# Reading a nanobody interface on N-alpha-acetyltransferase 80

A glutamate on a helix of N-alpha-acetyltransferase 80, from Heteroscleromorpha, sits amid hydrophobic neighbours. The starting nanobody meets it with both positive charges and aromatic rings. What does such a mixed surface ask of a binder?

Target sequence: MEIVRLRMRHDLRVETAQLLNSEWPRSLAARLINLEEGEGVLPCSLVLLHNDQEVVGHVRLHAVSGRSHAVLLESLLVSREWRGRGLGAKLMSAAEEYAVGLDFHTIHLSTHDKQDFYRHLGYEDGPPTSALRDCVARLNKKQQVEVLVSTHPSIIPPPPPPPPPPLPPSPTCTQRHTLTWMKKNL

Starting nanobody: QVQLVESGGGLVQAGGSLRLSCAASRRISDFFGMAWFRQAPGKEREFVAKIGNKGGFITYGDSVKGRFTISRDKGKNTVYLQMDSLKPEDTAVYYCAARSEFRVTTSGNGFDYWGQGTQVTVSS

Predicted starting complex, target first:
């Protein structure tokens, strides 16, 4: 098995989306948009491959707004038939190697039910952390703050509010009152 | 095409030290990691040390931990292996390796480019 960047395997984007949808259903079109990576080192999806072709796991790293040495980790998933073999820990180790190798010093994540898994890997409780990412409701709120004032050129509209914290990879945009935020200094 | 050239091998007495160098034809920051491996006659290739492209995520093989140090030079395209407290069991051909793309394998064979090796011989 090997762990590689999804951007190097565009042929596996649909299979990766189907894996994520098996746990957190979304439309295929919405999922494929969420898997776009651009040309930079972040955002980045890492995929676990069996025999170079079968996607059996996924994890994703995002840049953190205003913090050049931190990443936000989301969407850690192992295919149900491959669970119980330590592959989630191998994906986390690869994500940590990727982050440290690119001079990131901290990984942040949130979880509602896997706290013991992450604590076993050296994660501890930490503050809520935002990726630079908008949801639909926050886009509408941003649009409301842009006002043109044509009568006085010295009046500058206020900057838009910061984006909300990133949503966990769940089937809905749910409230986060049950989430545990965790971090690991690398 | 990436080229890796090892140097600094030779004959040394047990308890001595050597420093190996690996010169790369491209910037070290253009790789997703570099490593040292070794192979003794009749044995499989053994992992020695690995370093990330910005100098982080350093890992050592159990047989060399505490005795060997991997490092890099930002101003030169060079990775080093400082080998201290050498033992006859460290006698091998030492290979430099690099990966141009992020890849982690369960077998440890994620490296795409290999040097031709440098001989290290430790006499008792």
């Amino acid at each position: 098995m090997e762990i590689v960047r999804l951007r190097m395997r565009h042929d596996l984007r649909v299979e990766t989306a189907q894996l994520l949808n098996s746990e957190w259903p979304r439309s295929l079109a919405a999922r494929l948009i969420n898997l776009e990576e651009g040309e930079g080192v972040l955002p980045c999806s890492l995929v676990l491959l069996h025999n170079d072709q079968e996607v059996v796991g996924h994890v994703r790293l995002h840049a953190v707004s205003g913090r050049s040495h931190a990443v936000l980790l989301e969407s850690l998933l192992v295919s149900r038939e491959w669970r119980g073999r330590g592959l989630g820990a191998k994906l986390m180790s690869a994500a940590e190697e990727y982050a440290v190798g690119l001079d990131f010093h901290t990984i942040h994540l949130s979880t509602h039910d896997k706290q013991d898994f992450y604590r076993h890997l050296g994660y501890e409780d930490g503050p809520p952390t935002s990726a630079l990412r908008d949801c639909v409701a926050r886009l509408n709120k941003k649009q409301q703050v842009e006002v043109l004032v044509s009568t006085h050129p010295s009046i500058i509209p206020p900057p838009p509010p910061p984006p909300p914290p990133p949503l966990p990879p769940s089937p809905t945009c749910t409230q986060r009152h049950t989430l545990t935020w965790m971090k690991k200094n690398l | 095409q990436v080229q890796l050239v090892e140097s600094g091998g030779g004959l040394v007495q047990a308890g001595g030290s050597l420093r190996l160098s690996c010169a790369a034809s491209r910037r070290i920051s253009d790789f997703f990691g570099m490593a040292w491996f070794r192979q003794a006659p009749g044995k499989e290739r053994e992992f020695v040390a690995k370093i990330g492209n910005k100098g982080g995520f350093i890992t050592y093989g159990d047989s060399v931990k505490g005795r060997f140090t991997i490092s890099r030079d930002k101003g030169k395209n060079t990775v080093y292996l400082q080998m201290d407290s050498l033992k006859p069991e460290d006698t091998a051909v030492y290979y430099c390796a690099a990966r141009s793309e992020f890849r982690v394998t369960t077998s440890g064979n994620g490296f795409d480019y290999w040097g031709q090796g440098t001989q290290v011989t430790v006499s008792s």

All structures here are computed, so every effect on binding is a prediction rather than a measurement. Numbering is sequential along each chain, with no antibody scheme.

That glutamate is target E97. It forms salt bridges with binder K50 in CDR2 and R99 in CDR3, while binder F57 and F102 lie against it. CDR3 also runs along the target's N-terminal strand. Each trial alters the working design, meaning the best binder so far.

## Trial 1

What does N53L do in CDR2?

Prediction: it ranks worse than the starting design. Binder N53 only grazes target G101 and L102, and leucine finds no lasting contact. A polar side chain may suit this helix end better, though such faint contacts explain little.

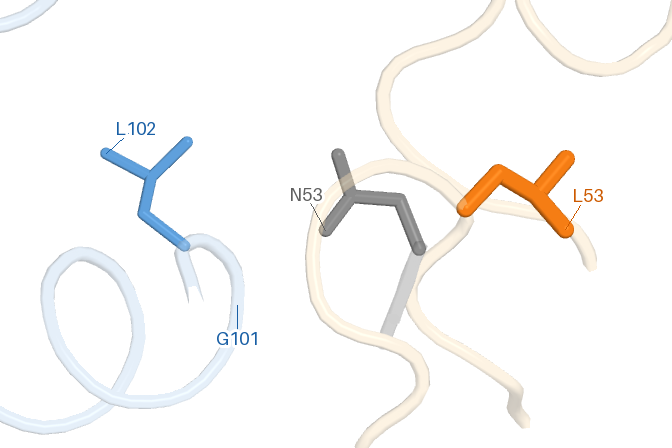
N53L near target G101 and L102, with the old side chain gray, the new one orange and target residues blue. The close-ups each come from a single predicted structure, whose polar contacts are dashed; the discussion ignores those that don't recur across predictions.

## Trial 2

How does F32Y+F57S+R99I, spanning all three CDRs, fare?

Prediction: the modelled interface deteriorates. Binder F32 rests against target R5, Y98 and L102, whereas tyrosine just brushes Y98. Serine gives up the F57 ring's coverage of target E96, E97 and V100. Isoleucine cannot keep R99's salt bridge to target E97, and binder K50 loses its bridge too. New contacts from binder V104 and T105 apparently fail to compensate.

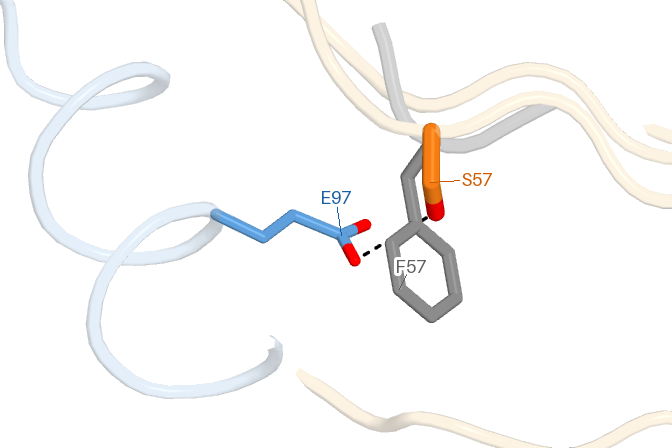
F57S beside target E97, with the old binder laid onto the new pose.

## Trial 3

Suppose charges give way to aromatic rings, as in K54Y+E101Y+R103W?

Prediction: the variant ranks far worse, and has no reliable placement on the target. Binder K54 had leaned on target L102 and D103, while binder E101 and R103 paired with target R5 and E2. Neutral rings cannot form those salt bridges, a plausible cost, but no single substitution can be blamed.

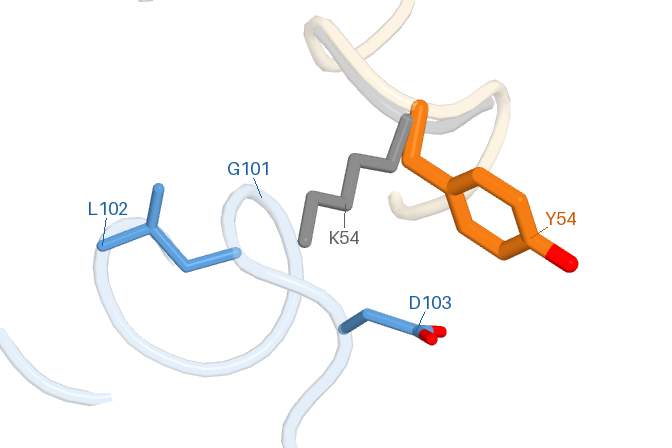
K54Y laid onto the earlier pose, near target G101, L102 and D103.

## Trial 4

What follows from F102Q alone?

Prediction: the nanobody is far less likely to bind, by the model. Binder F102, in CDR3, nestles among target R5, L46, A94, E97 and Y98. With glutamine the docking becomes uncertain, probably because a flexible amide cannot replace a flat, nonpolar ring there.

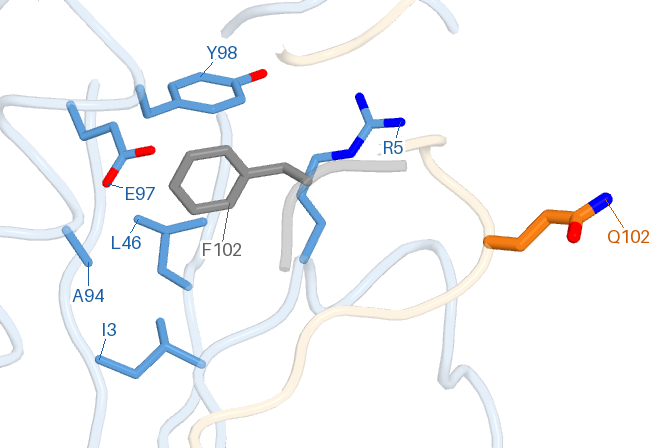
F102Q laid onto the earlier pose, among target L46, A94, E97 and Y98.

## Trial 5

Where does F32P+G56S+R99P land?

Prediction: it scores far below the working design, with no trustworthy pose. The binder gives up the F32 ring and R99's charge beside target E97, while G56 had hardly reached target V100. Proline restricts the backbone and glycine frees it, so altered loop shapes could contribute.

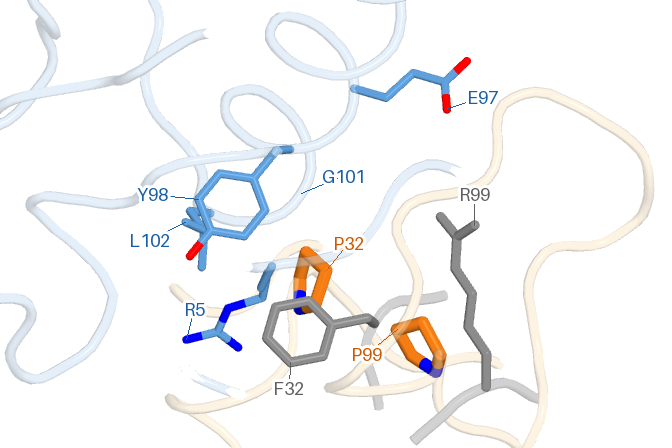
F32P and R99P with target R5, E97, Y98 and L102.

## Trial 6

How does CDR3 respond to E101M+R103N+V104L?

Prediction: the modelled interface deteriorates sharply, and no clear arrangement emerges. As in trial 3, the charged partners of target R5 and E2 disappear. Binder V104 had shared a backbone hydrogen bond with target I3. Leucine could make that bond in principle, so its part in the result is unclear.

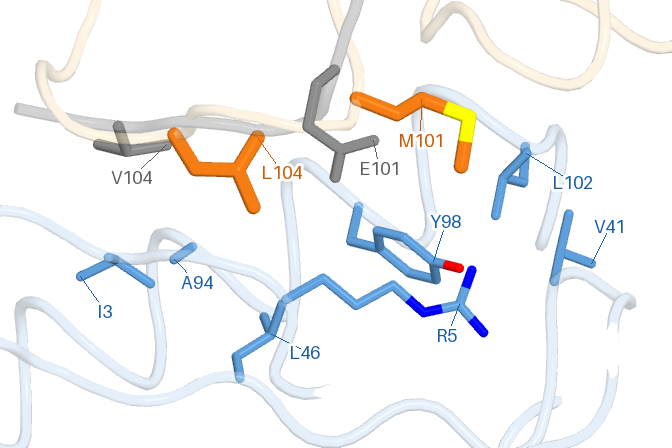
V104L and E101M with target I3, R5, L46 and A94.

## Trial 7

F102Y adds a hydroxyl to the ring. What is the effect?

Prediction: it ranks far worse. The model no longer places the binder with confidence. Phenylalanine's niche by target L46, A94 and Y98 may offer the hydroxyl neither room nor a hydrogen-bonding partner.

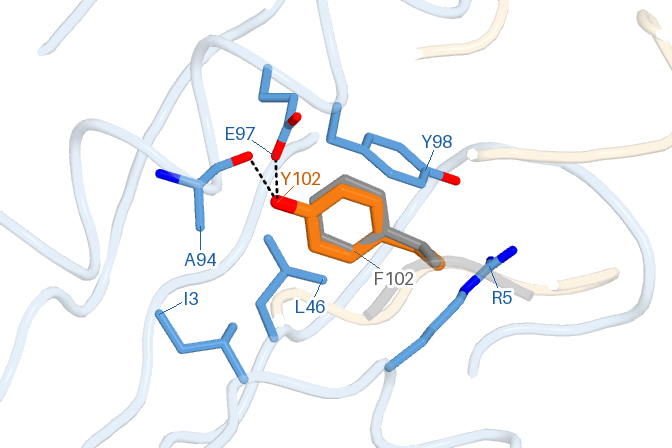
F102Y among target L46, A94, E97 and Y98.

## Trial 8

What about F32R+R99K+T106S?

Prediction: binding is far less likely, by the model, and the pose is unresolved. Lysine keeps R99's charge, and serine keeps the hydroxyl of binder T106, which hydrogen-bonds to target M1. Arginine at binder position 32 could be repelled by target R5, but these effects cannot be separated.

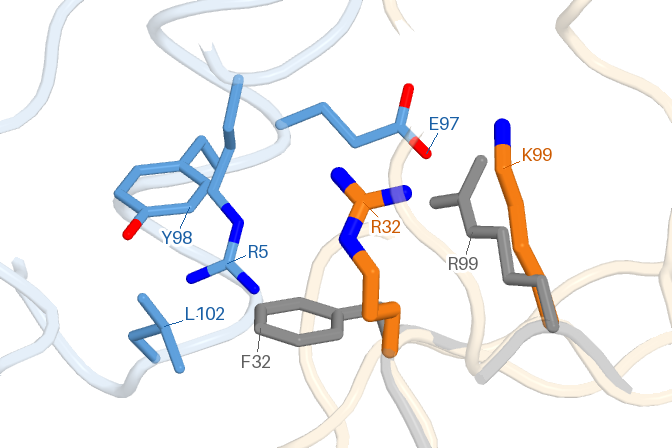
F32R and R99K laid onto the earlier pose, near target R5, E97 and Y98.

## Trial 9

How does a small hydrophobic side chain behave in F102V?

Prediction: the variant scores far below the working design and lacks a dependable pose. Valine is probably too short to span target L46, E97 and Y98. Together with glutamine and tyrosine, it suggests that both shape and nonpolar character matter here.

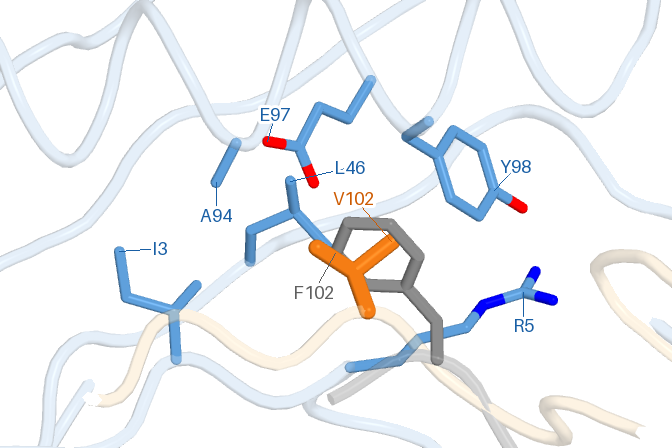
F102V among target L46, A94, E97 and Y98.

## Trial 10

What happens with T105R in CDR3?

Prediction: it ranks far worse. Binder T105 lies against target E2, so arginine might seem a natural partner, yet no convincing complex forms. Binder R103 already pairs with that glutamate, and another long cation may crowd the strand.

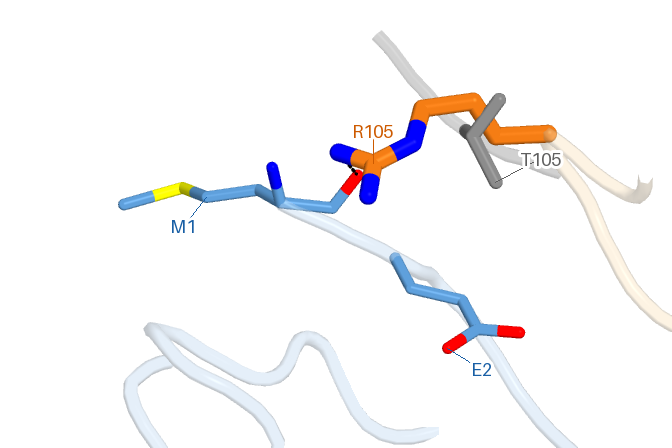
T105R beside target M1 and E2.

## Trial 11

And N109E, further along the same loop?

Prediction: the modelled interface improves greatly, and N109E enters the working design. Neither asparagine nor glutamate holds a steady contact with the target. Elsewhere, binder N53 settles against target G101 and hydrogen-bonds to its backbone. Binder K54 shifts its packing from target L102 and D103 to V100, and binder F32 leaves target R5. The effect seems indirect, and the contacts do not reveal its cause.

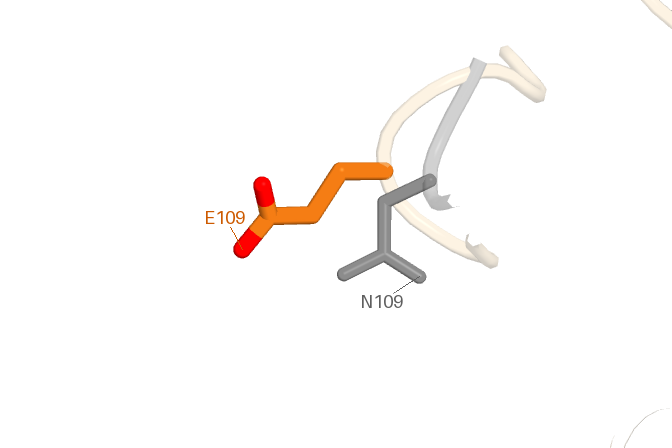
N109E, with the old binder laid onto the new pose and no target residue close enough to draw.

## Trial 12

What do the histidines of K50H+S107H bring?

Prediction: the variant scores far below the new working design. Histidine, shorter and mostly neutral, loses binder K50's salt bridge to target E97, and binder position 107 loses its faint touch on target E2. Binder N53's hydrogen bond also goes, as does a salt bridge between binder K54 and target D103, suggesting a wider slip of CDR2.

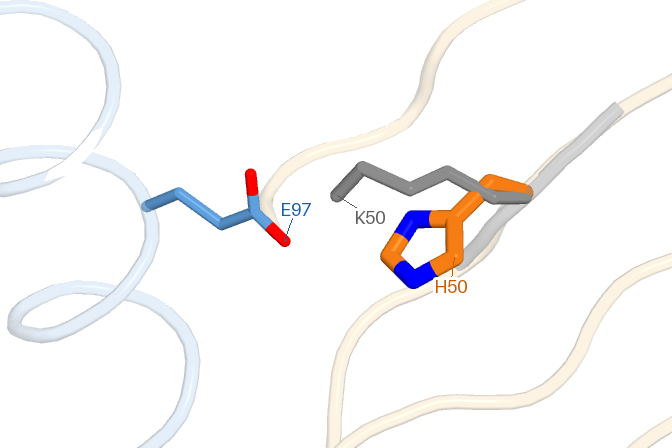
K50H beside target E97, with the old binder laid onto the new pose.

## Trial 13

Which way does F32P+G52N move the design?

Prediction: it ranks better, and both substitutions are kept. Proline in CDR1 abandons the ring's contacts with target Y98 and L102. In CDR2, asparagine presses against target E97, which glycine scarcely reached. Binder K54 gains contact with target G101, although binder K50 loses its salt bridge. The fuller CDR2 surface may outweigh the losses, but neither substitution is tested alone.

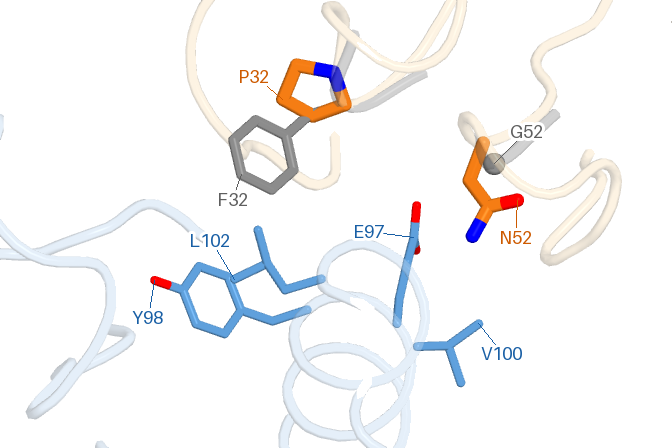
F32P and G52N with target E97, Y98, V100 and L102.

## Trial 14

What comes of N52S+V104L?

Prediction: the modelled interface deteriorates severely, leaving the binder's position uncertain. Serine may be too short to preserve binder N52's contact with target E97. Binder V104 by now fits against target I3 and A94, where leucine may be too bulky. Either or both could be responsible.

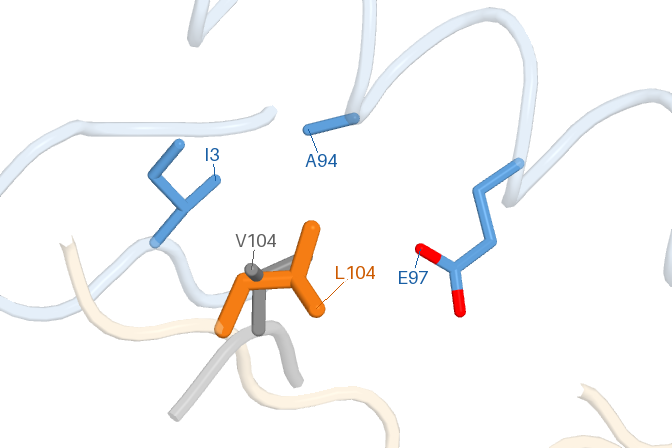
V104L near target I3, A94 and E97.

## Trial 15

How does E101V+F102N+V104L compare?

Prediction: it is far less likely to bind, by the model, and finds no settled pose. Binder E101 had touched target M8, while binder F102 and V104 covered the patch around target I3, L46 and Y98. Losing phenylalanine could suffice, judging by the earlier single substitutions, though the others may add to the damage.

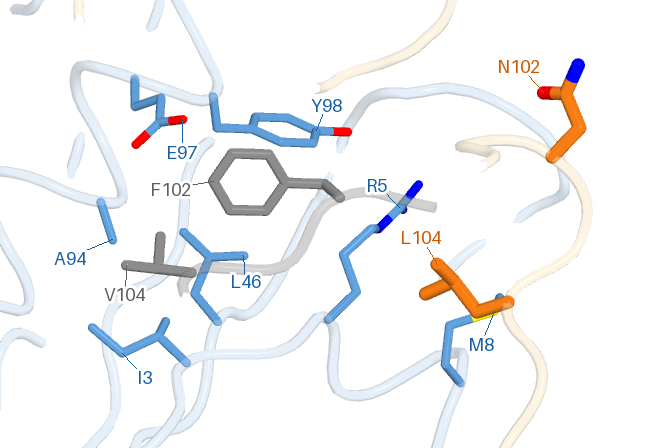
V104L and F102N laid onto the earlier pose, with target I3, L46, A94 and Y98.

## Trial 16

What should we expect from I28T+R99L+G108P?

Prediction: it scores above the working design, and all three substitutions carry forward. None of these positions steadily touches the target before or after, since binder R99 has already lost its original salt bridge. Binder K50, however, regains its bridge to target E97. A change in loop shape or nearby charge might explain this, but individual contributions are unknown.

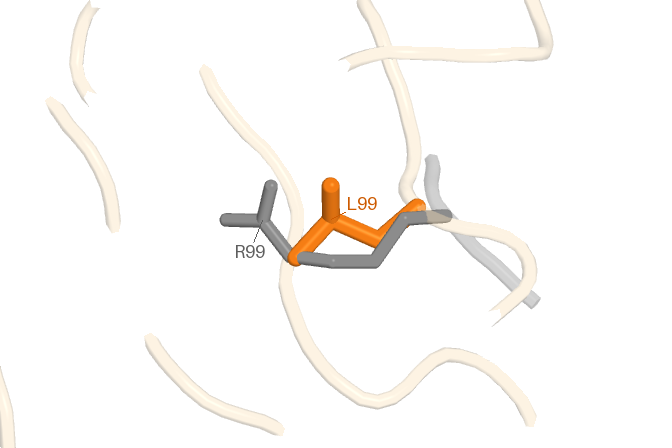
R99L, with no target residue close enough to draw.

## Trial 17

What does swapping a ring for a branched chain do in F57L?

Prediction: it ranks worse. Binder F57 stretches across target E96, E97 and V100, whereas leucine reaches only E97. Binder K50 and N52 also lose their hold on that glutamate. Consistent with the serine variant in trial 2, the broad ring may help seat CDR2 on the helix.

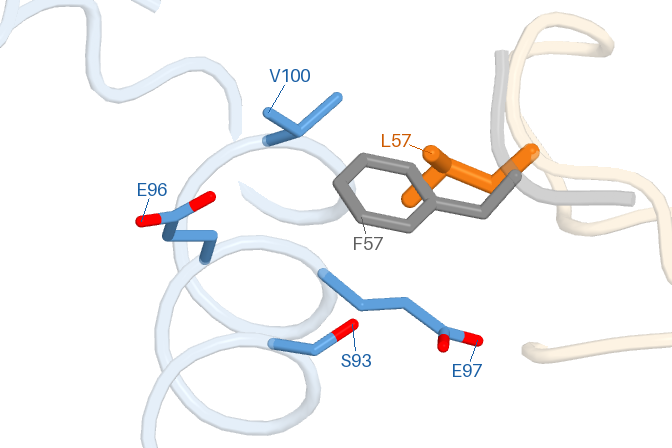
F57L with target S93, E96, E97 and V100.

## What does this target want from a binder?

The best design overall comes from trial 16 and carries I28T+F32P+G52N+R99L+G108P+N109E. It ranks far better than the start, with a confidently predicted interface.

Final sequence: QVQLVESGGGLVQAGGSLRLSCAASRRTSDFPGMAWFRQAPGKEREFVAKINNKGGFITYGDSVKGRFTISRDKGKNTVYLQMDSLKPEDTAVYYCAALSEFRVTTSPEGFDYWGQGTQVTVSS

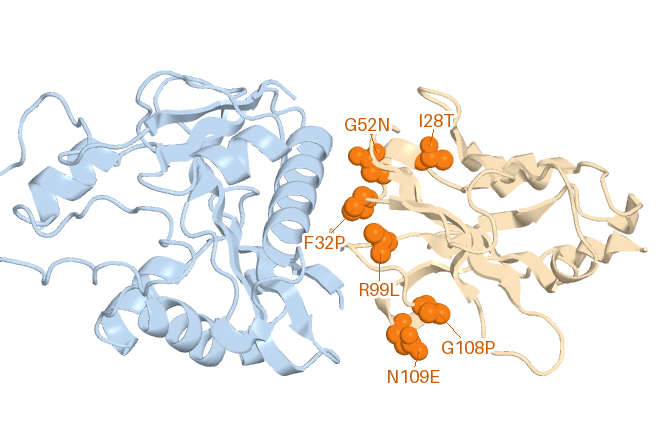
The final complex, with the target pale blue, the binder pale orange and side chains that differ from the start as orange spheres.

Along the helix, the predictions favor surrounding target E97 with a positive charge at binder K50, a compact amide at N52 and a broad ring at F57. At the helix end, they favor a polar binder N53 for the backbone of target G101, and a long, positive K54 that crosses target V100 to pair with target D103.

In CDR3, the clearest preference is phenylalanine at 102, against target L46, E97 and Y98. Binder V104 pairs its backbone with target I3 and fits its small side chain against target A94. Binder R103 and T105 offer target E2 a charge and a hydrogen bond, while binder E101 rests on target M8.

The predictions argue against polar or smaller replacements for binder F102, a smaller side chain at 57, leucine at 53 and arginine at 105. Leucine at 104 and loss of the charges at 50, 54, 101 or 103 also look unfavorable, though these occur only in combinations. Finally, binder positions outside the contact surface deserve attention, since the largest predicted gain comes from N109E.